Comparing nanobody mutants against an ABM domain-containing protein

The target is an ABM domain-containing protein: MKEKLVVVATVIAHQGKEDQLREALLELVSFAKTEPGFVQYDLHVSLERSGEFVFYEIWEDEQSLDLHNNTDSMKAFGAKAGQWIQSVTLNKYKRIS

The starting nanobody, numbered sequentially along its chain: EVQLLESGGGEVQPGGSLRLSCAASGFTFSDYDMSWYRQAPGKQREWVSHIFPDGTTNYAESVKGRFTISRDNAKNTLYLQMSSLRAEDTAVYYCARSEKGLFFALDVWGQGTLVTVKP

Modelled complex:
């Protein structure tokens, strides 16, 4: 049985850039749903910390994640939104339940 | 051990040019996204430019048209060519490595090199 890859990515906006980053991240969600190996790609906003966003992602395998991160859409996102991002943290998981 | 070492900083007059270098060691340089960041006194560190393994480049609006990021994978070196420098470009400039395939998820930083644009 092939284990799927779970990814939790936290993206923190620079102060004052929260709305711009949110809009760009929403555009990225729409594109991710069309990619090979996509299973789930959900964007969340923190209820506790302004400007903090979390992706919960599921990909078929690590190759699918690598393809996602190298798409023209991801590069365009970076060109547009890189100046609005304070930090990104990404962690990979396997489901055990 | 993964290391990044910046050089090429210095003093320059407005309108001048500088080329920054970042020597990378301890990893397969050609596989990684690389970035330049800068931090002016009293400000948050801000993104300047990014280059992907395939050579695709992105720039912050404040430097677009004036700065050029490039890489030499044979020499494990990242570059930032800066031209038309302004007083607001004065900052410590940092080279940074992204986690593989995860641009902006920066896991290694250099020590920084100071660029001063004198008024």
């Amino acid at each position: 049985m092939k284990e799927k890859l779970v990814v939790v990515a936290t993206v923190i906006a620079h102060q004052g850039k929260e709305d711009q980053l949110r809009e760009a991240l929403l555009e990225l969600v729409s594109f991710a749903k069309t990619e090979p190996g996509f299973v789930q790609y959900d964007l969340h906003v923190s209820l506790e910390r302004s400007g903090e966003f979390v992706f919960y992602e599921i990909w078929e395998d690590e190759q699918s994640l690598d393809l996602h991160n190298n798409t023209d859409s991801m590069k365009a996102f970076g060109a547009k939104a890189g100046q609005w991002i304070q930090s990104v943290t990404l962690n990979k998981y396997k489901r055990i339940s | 051990e993964v290391q990044l070492l910046e050089s090429g900083g210095g003093e320059v007059q407005p309108g001048g040019s500088l080329r920054l270098s970042c020597a990378a060691s301890g990893f397969t340089f050609s596989d990684y996204d690389m970035s330049w960041y800068r931090q002016a006194p009293g400000k948050q560190r801000e993104w300047v430019s990014h280059i992907f393994p395939d050579g695709t480049t992105n720039y912050a609006e404040s430097v677009k048209g004036r700065f050029t990021i490039s890489r030499d994978n044979a020499k494990n070196t990242l570059y930032l060519q800066m031209s038309s420098l302004r007083a607001e470009d004065t900052a410590v400039y940092y080279c940074a490595r992204s986690e593989k395939g995860l641009f902006f998820a920066l896991d290694v930083w250099g020590q920084g090199t100071l660029v001063t644009v004198k008024p």

All structures and binding outcomes here are predictions, with no experimental measurements behind them.

Q: What does F104W, in the nanobody's CDR3 loop, do to binding?

A: Predicted affinity decreases. F104 lies against target G78, G82, I85 and V88, whereas the mutant cannot be placed reliably. Tryptophan may be too bulky for this space. The starting sequence remains the working design.

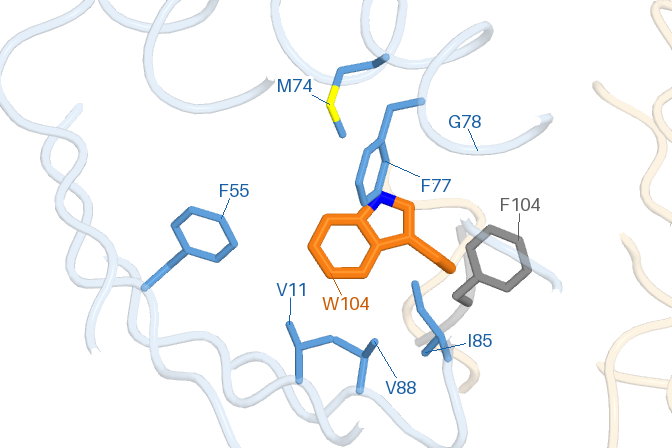
F104W near target M74, F77, G78, I85 and V88, with the old side chain gray, the new one orange and target residues blue. In every panel, a dashed line is a polar contact in that particular model; the text follows the consensus of the predictions, so the two can differ.

Q: How does F52D in CDR2 fare?

A: It is computed to be unfavorable and is dropped. F52 rests against target K75. Aspartate could in principle pair with that lysine, but no dependable binding mode emerges, suggesting that the ring's packing matters more than an added charge.

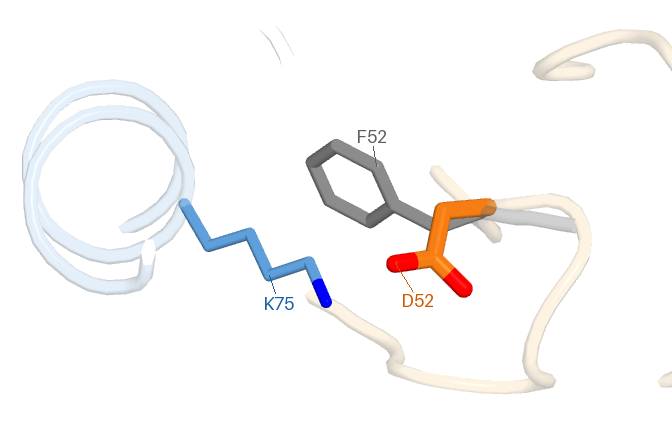
F52D laid onto the earlier design's pose, beside target K75.

Q: What follows from F103I in CDR3?

A: Predicted affinity increases greatly, and this mutant becomes the working design. Isoleucine touches the same helical target residues as phenylalanine: M74, F77 and G78. Elsewhere, binder F52 gains contact with target M74 and binder N58 with target G78, while binder E61 forms a backbone hydrogen bond to target Q83. Binder L102 and F104 lose target L90 and V88, respectively. The smaller side chain may let the nanobody settle better against the helix.

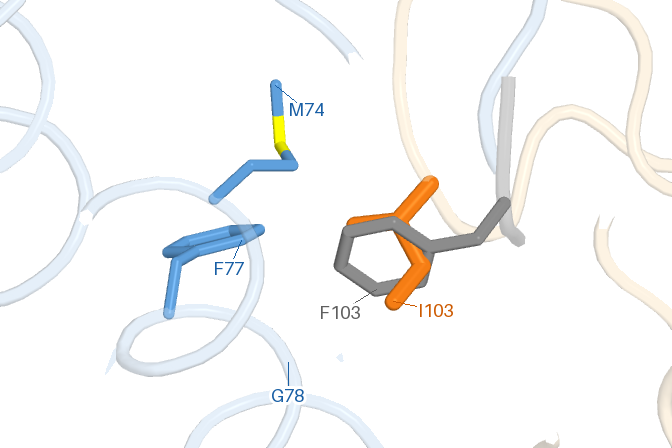
F103I with target M74, F77 and G78.

Q: What is the effect of N58I in CDR2?

A: The mutant is expected to be a stronger binder, and N58I is kept. Both side chains meet target G78 and A79, but isoleucine probably suits this nonpolar patch better than an amide does. Binder T56 gains a hydrogen bond to target K75 and binder L102 regains target L90, although binder F52 loses target M74.

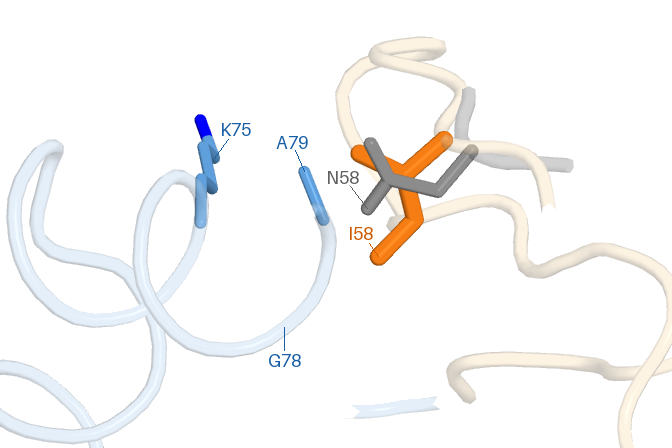
N58I with target K75, G78 and A79.

Q: How does P53V in CDR2 compare?

A: Predicted affinity is about the same, so proline stays. Either residue only grazes target N70. Binder W47 and E61 lose their contacts with target Q83, at no evident net cost.

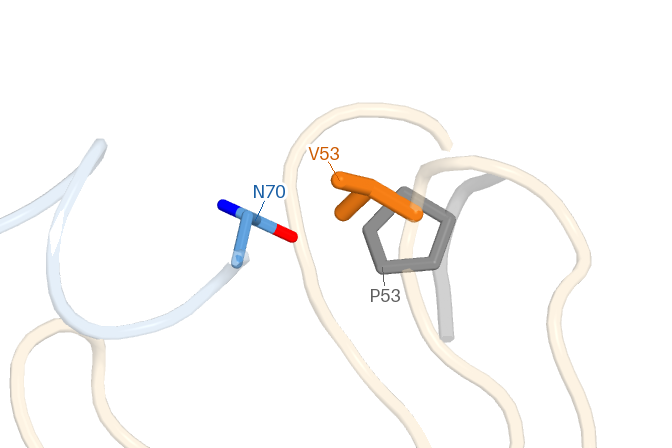
P53V beside target N70.

Q: What happens with F104T in CDR3?

A: Predicted affinity decreases sharply, and F104 is retained. Its ring covers target G78, G82 and I85, while the threonine mutant has no convincing placement. A small polar side chain probably cannot fill the same space.

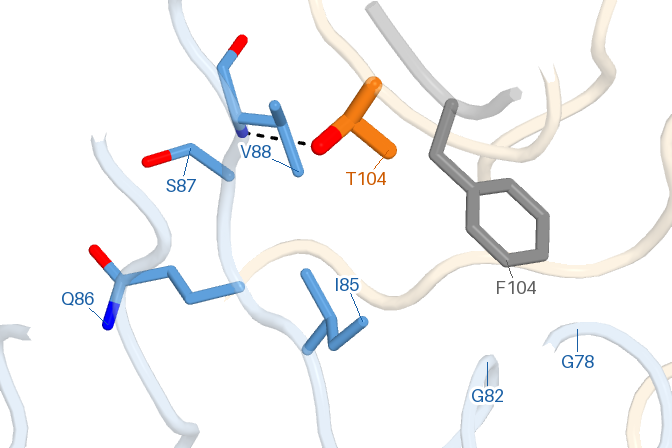
F104T near target G78, G82, I85 and V88.

Q: What does F52L do in CDR2?

A: It is computed to be strongly unfavorable and is set aside. F52 leans on target K75, but with leucine the complex becomes uncertain. Together with F52D, this suggests a need for the flat aromatic ring, beyond hydrophobicity alone.

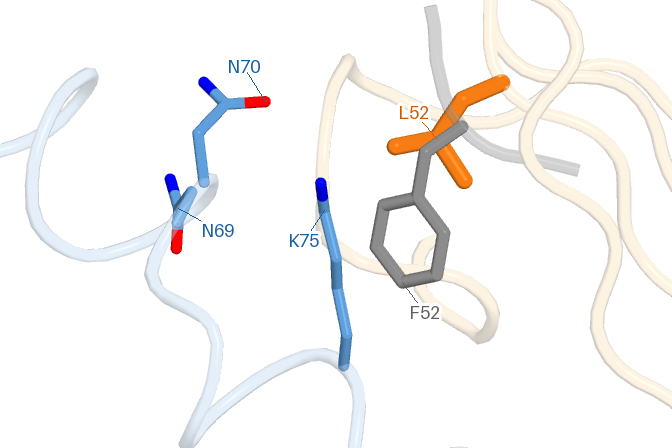
F52L with target N69, N70 and K75.

Q: How does D33T in CDR1 affect binding?

A: It is computed to be roughly neutral and is not adopted. D33 has no consistent target contact, and threonine merely brushes target N69 and N70. Binder Q44 and F104 gain target Q86 and F77, respectively, while binder L102 loses target L90.

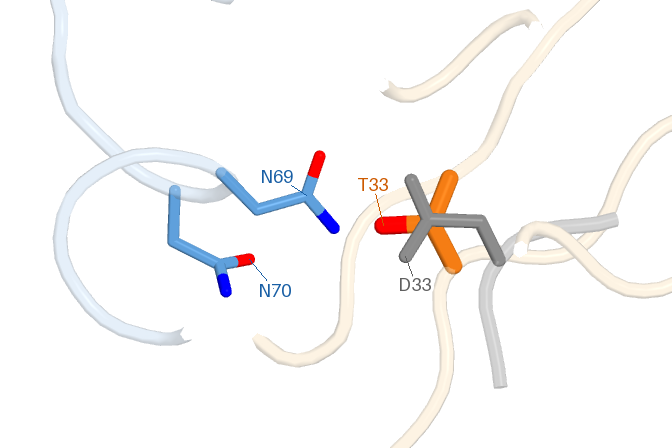
D33T beside target N69 and N70.

Q: What comes of I58E in CDR2?

A: A much weaker binder is expected, so I58 stays. Isoleucine sits against target G78 and A79, whereas the glutamate mutant finds no reliable fit. Burying a charge on this nonpolar surface is probably costly.

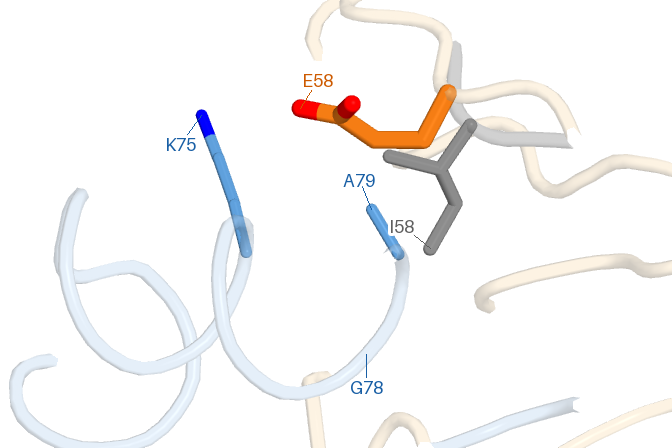
I58E with target K75, G78 and A79.

Q: And I58W, at the same position?

A: Predicted affinity decreases greatly, leaving the working design unchanged. Isoleucine's contact with target G78 and A79 gives way to an uncertain arrangement. Such tiny residues allow the helix to come close, perhaps too close to accommodate tryptophan.

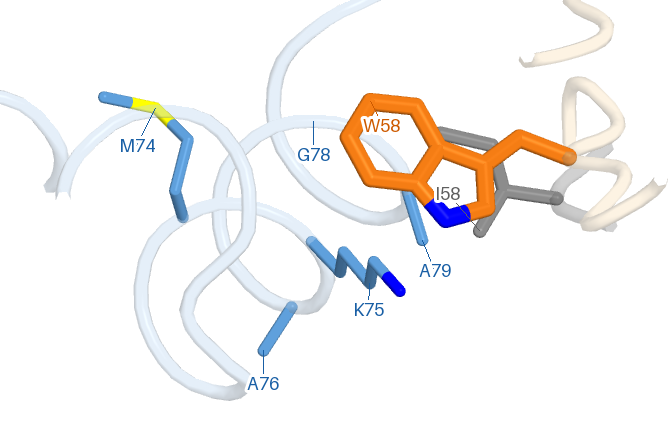
I58W near target M74, K75, A76, G78 and A79.

Q: How does L102S in CDR3 fare?

A: It is computed to be favorable and joins the working design. Leucine touches V88 and L90 on a target strand, while serine touches only L90. The contacts do not explain the gain, though a small polar residue may ease crowding or tolerate solvent better.

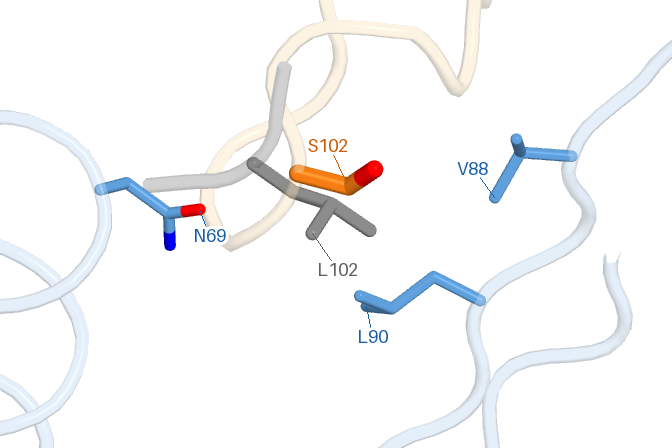
L102S with target N69, V88 and L90.

Q: What is the effect of F104H in CDR3?

A: The mutant is expected to bind more weakly and is dropped. Histidine keeps target I85 and V88 but loses G78 and G82, and binder S102 loses target L90. The smaller, more polar ring seems less able to span helix and strand.

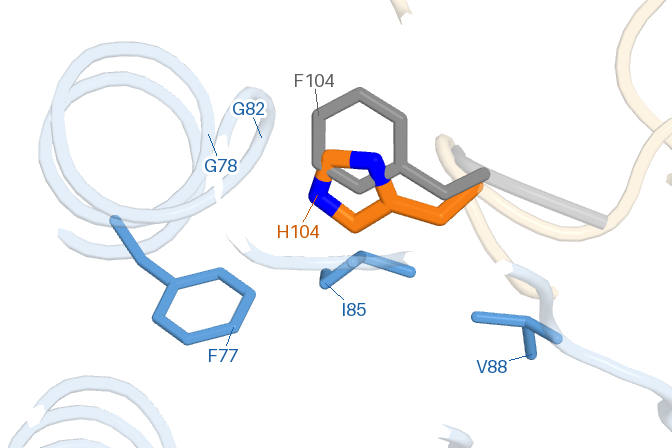
F104H among target F77, G78, G82, I85 and V88.

Q: What does G101K do in CDR3?

A: Predicted affinity decreases, so glycine stays. Lysine preserves the backbone hydrogen bond to target N69, touches target L65 and forms salt bridges with target E62 and D66. However, it approaches the like charge of target K92, binder K100 loses its backbone hydrogen bond to that residue, and binder S102 loses target L90. Repulsion and a disturbed loop may outweigh the new bridges.

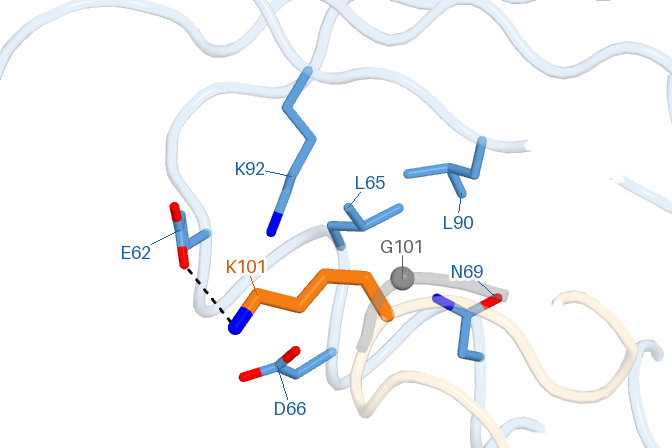
G101K with target E62, L65, D66, N69, L90 and K92.

Q: How does I58W behave now that the binder carries S102?

A: It is again computed to be highly unfavorable, and I58 remains. No trustworthy arrangement replaces isoleucine's fit against target G78 and A79, consistent with limited room there.

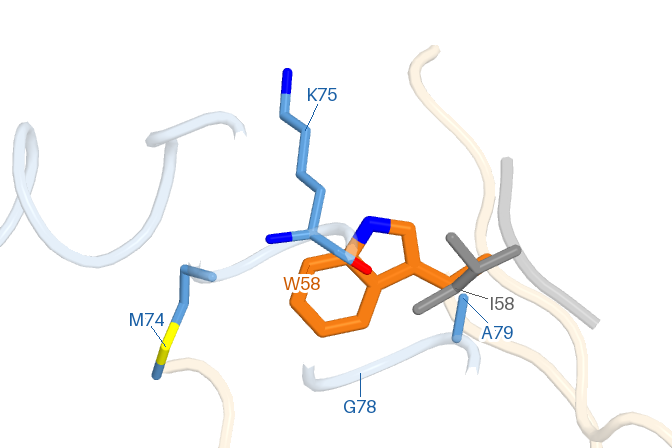
I58W beside target M74, K75, G78 and A79.

Q: What follows from A105I in CDR3?

A: Predicted affinity decreases steeply, and alanine is retained. Alanine touches target V88, while isoleucine also reaches T89 and L90. Binder F104 gains target F77, but binder K100 loses its backbone hydrogen bond to target K92 and binder S102 loses target L90. The extra bulk may displace the loop.

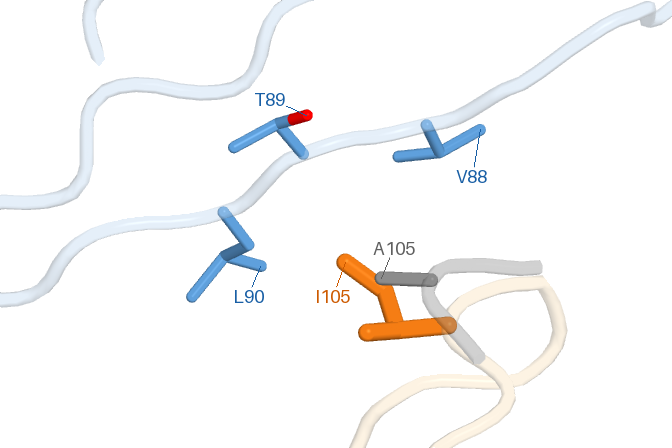
A105I with target V88, T89 and L90.

Q: How does E99I in CDR3 compare?

A: Predicted affinity is essentially unchanged, and E99 stays. Both side chains lie against target L90, suggesting that this contact does not depend on charge.

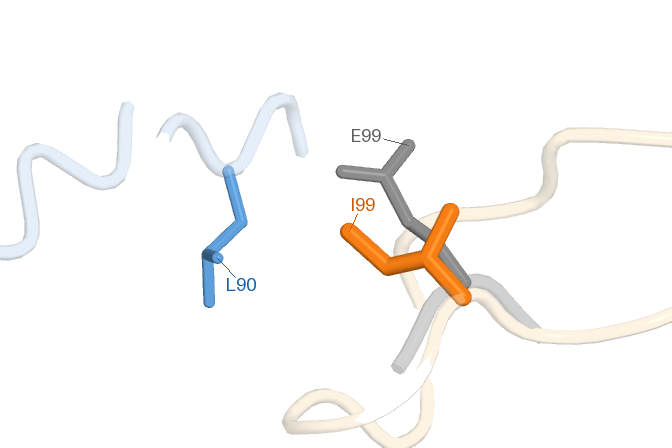
E99I beside target L90.

The best design overall carries F103I, N58I and L102S, and is expected to be a much stronger binder than the start, with a confidently modelled interface. Its sequence is: EVQLLESGGGEVQPGGSLRLSCAASGFTFSDYDMSWYRQAPGKQREWVSHIFPDGTTIYAESVKGRFTISRDNAKNTLYLQMSSLRAEDTAVYYCARSEKGSIFALDVWGQGTLVTVKP

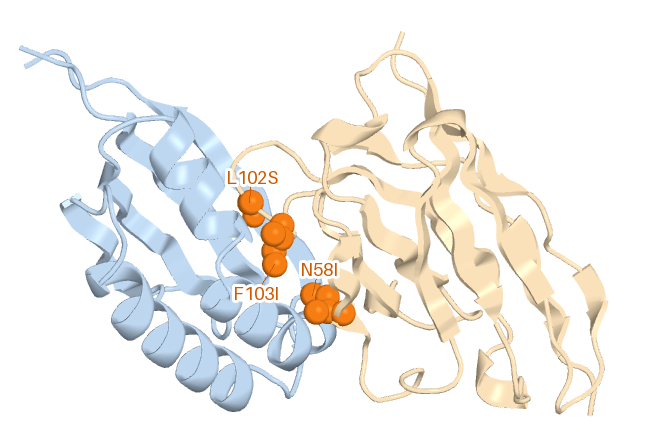
The whole final complex, with the target pale blue, the binder pale orange and side chains that differ from the start as orange spheres.

For this target, the predictions favor closely fitted nonpolar side chains along the helical surface: binder I103 against target M74, binder I58 against target G78 and A79, and the ring of binder F52 against target K75. Binder F104 spans target G78, G82, I85 and V88, and outperforms every replacement tried.

Polar contacts surround this core. Binder D54 and T56 engage target K75, and the backbones of binder K100 and G101 bond to target K92 and N69, respectively. In the framework, Q44 hydrogen-bonds to target H14 and E61 to target Q83, while W47 covers target G82 and Q83, though no mutant tests these three.

The predictions also favor small residues at binder positions 101, 102 and 105, while the mutations tried at 33, 53 and 99 matter little. They argue against replacing the phenylalanines at 52 and 104, placing negative charge or a large ring at 58, or enlarging CDR3 side chains simply to add contacts.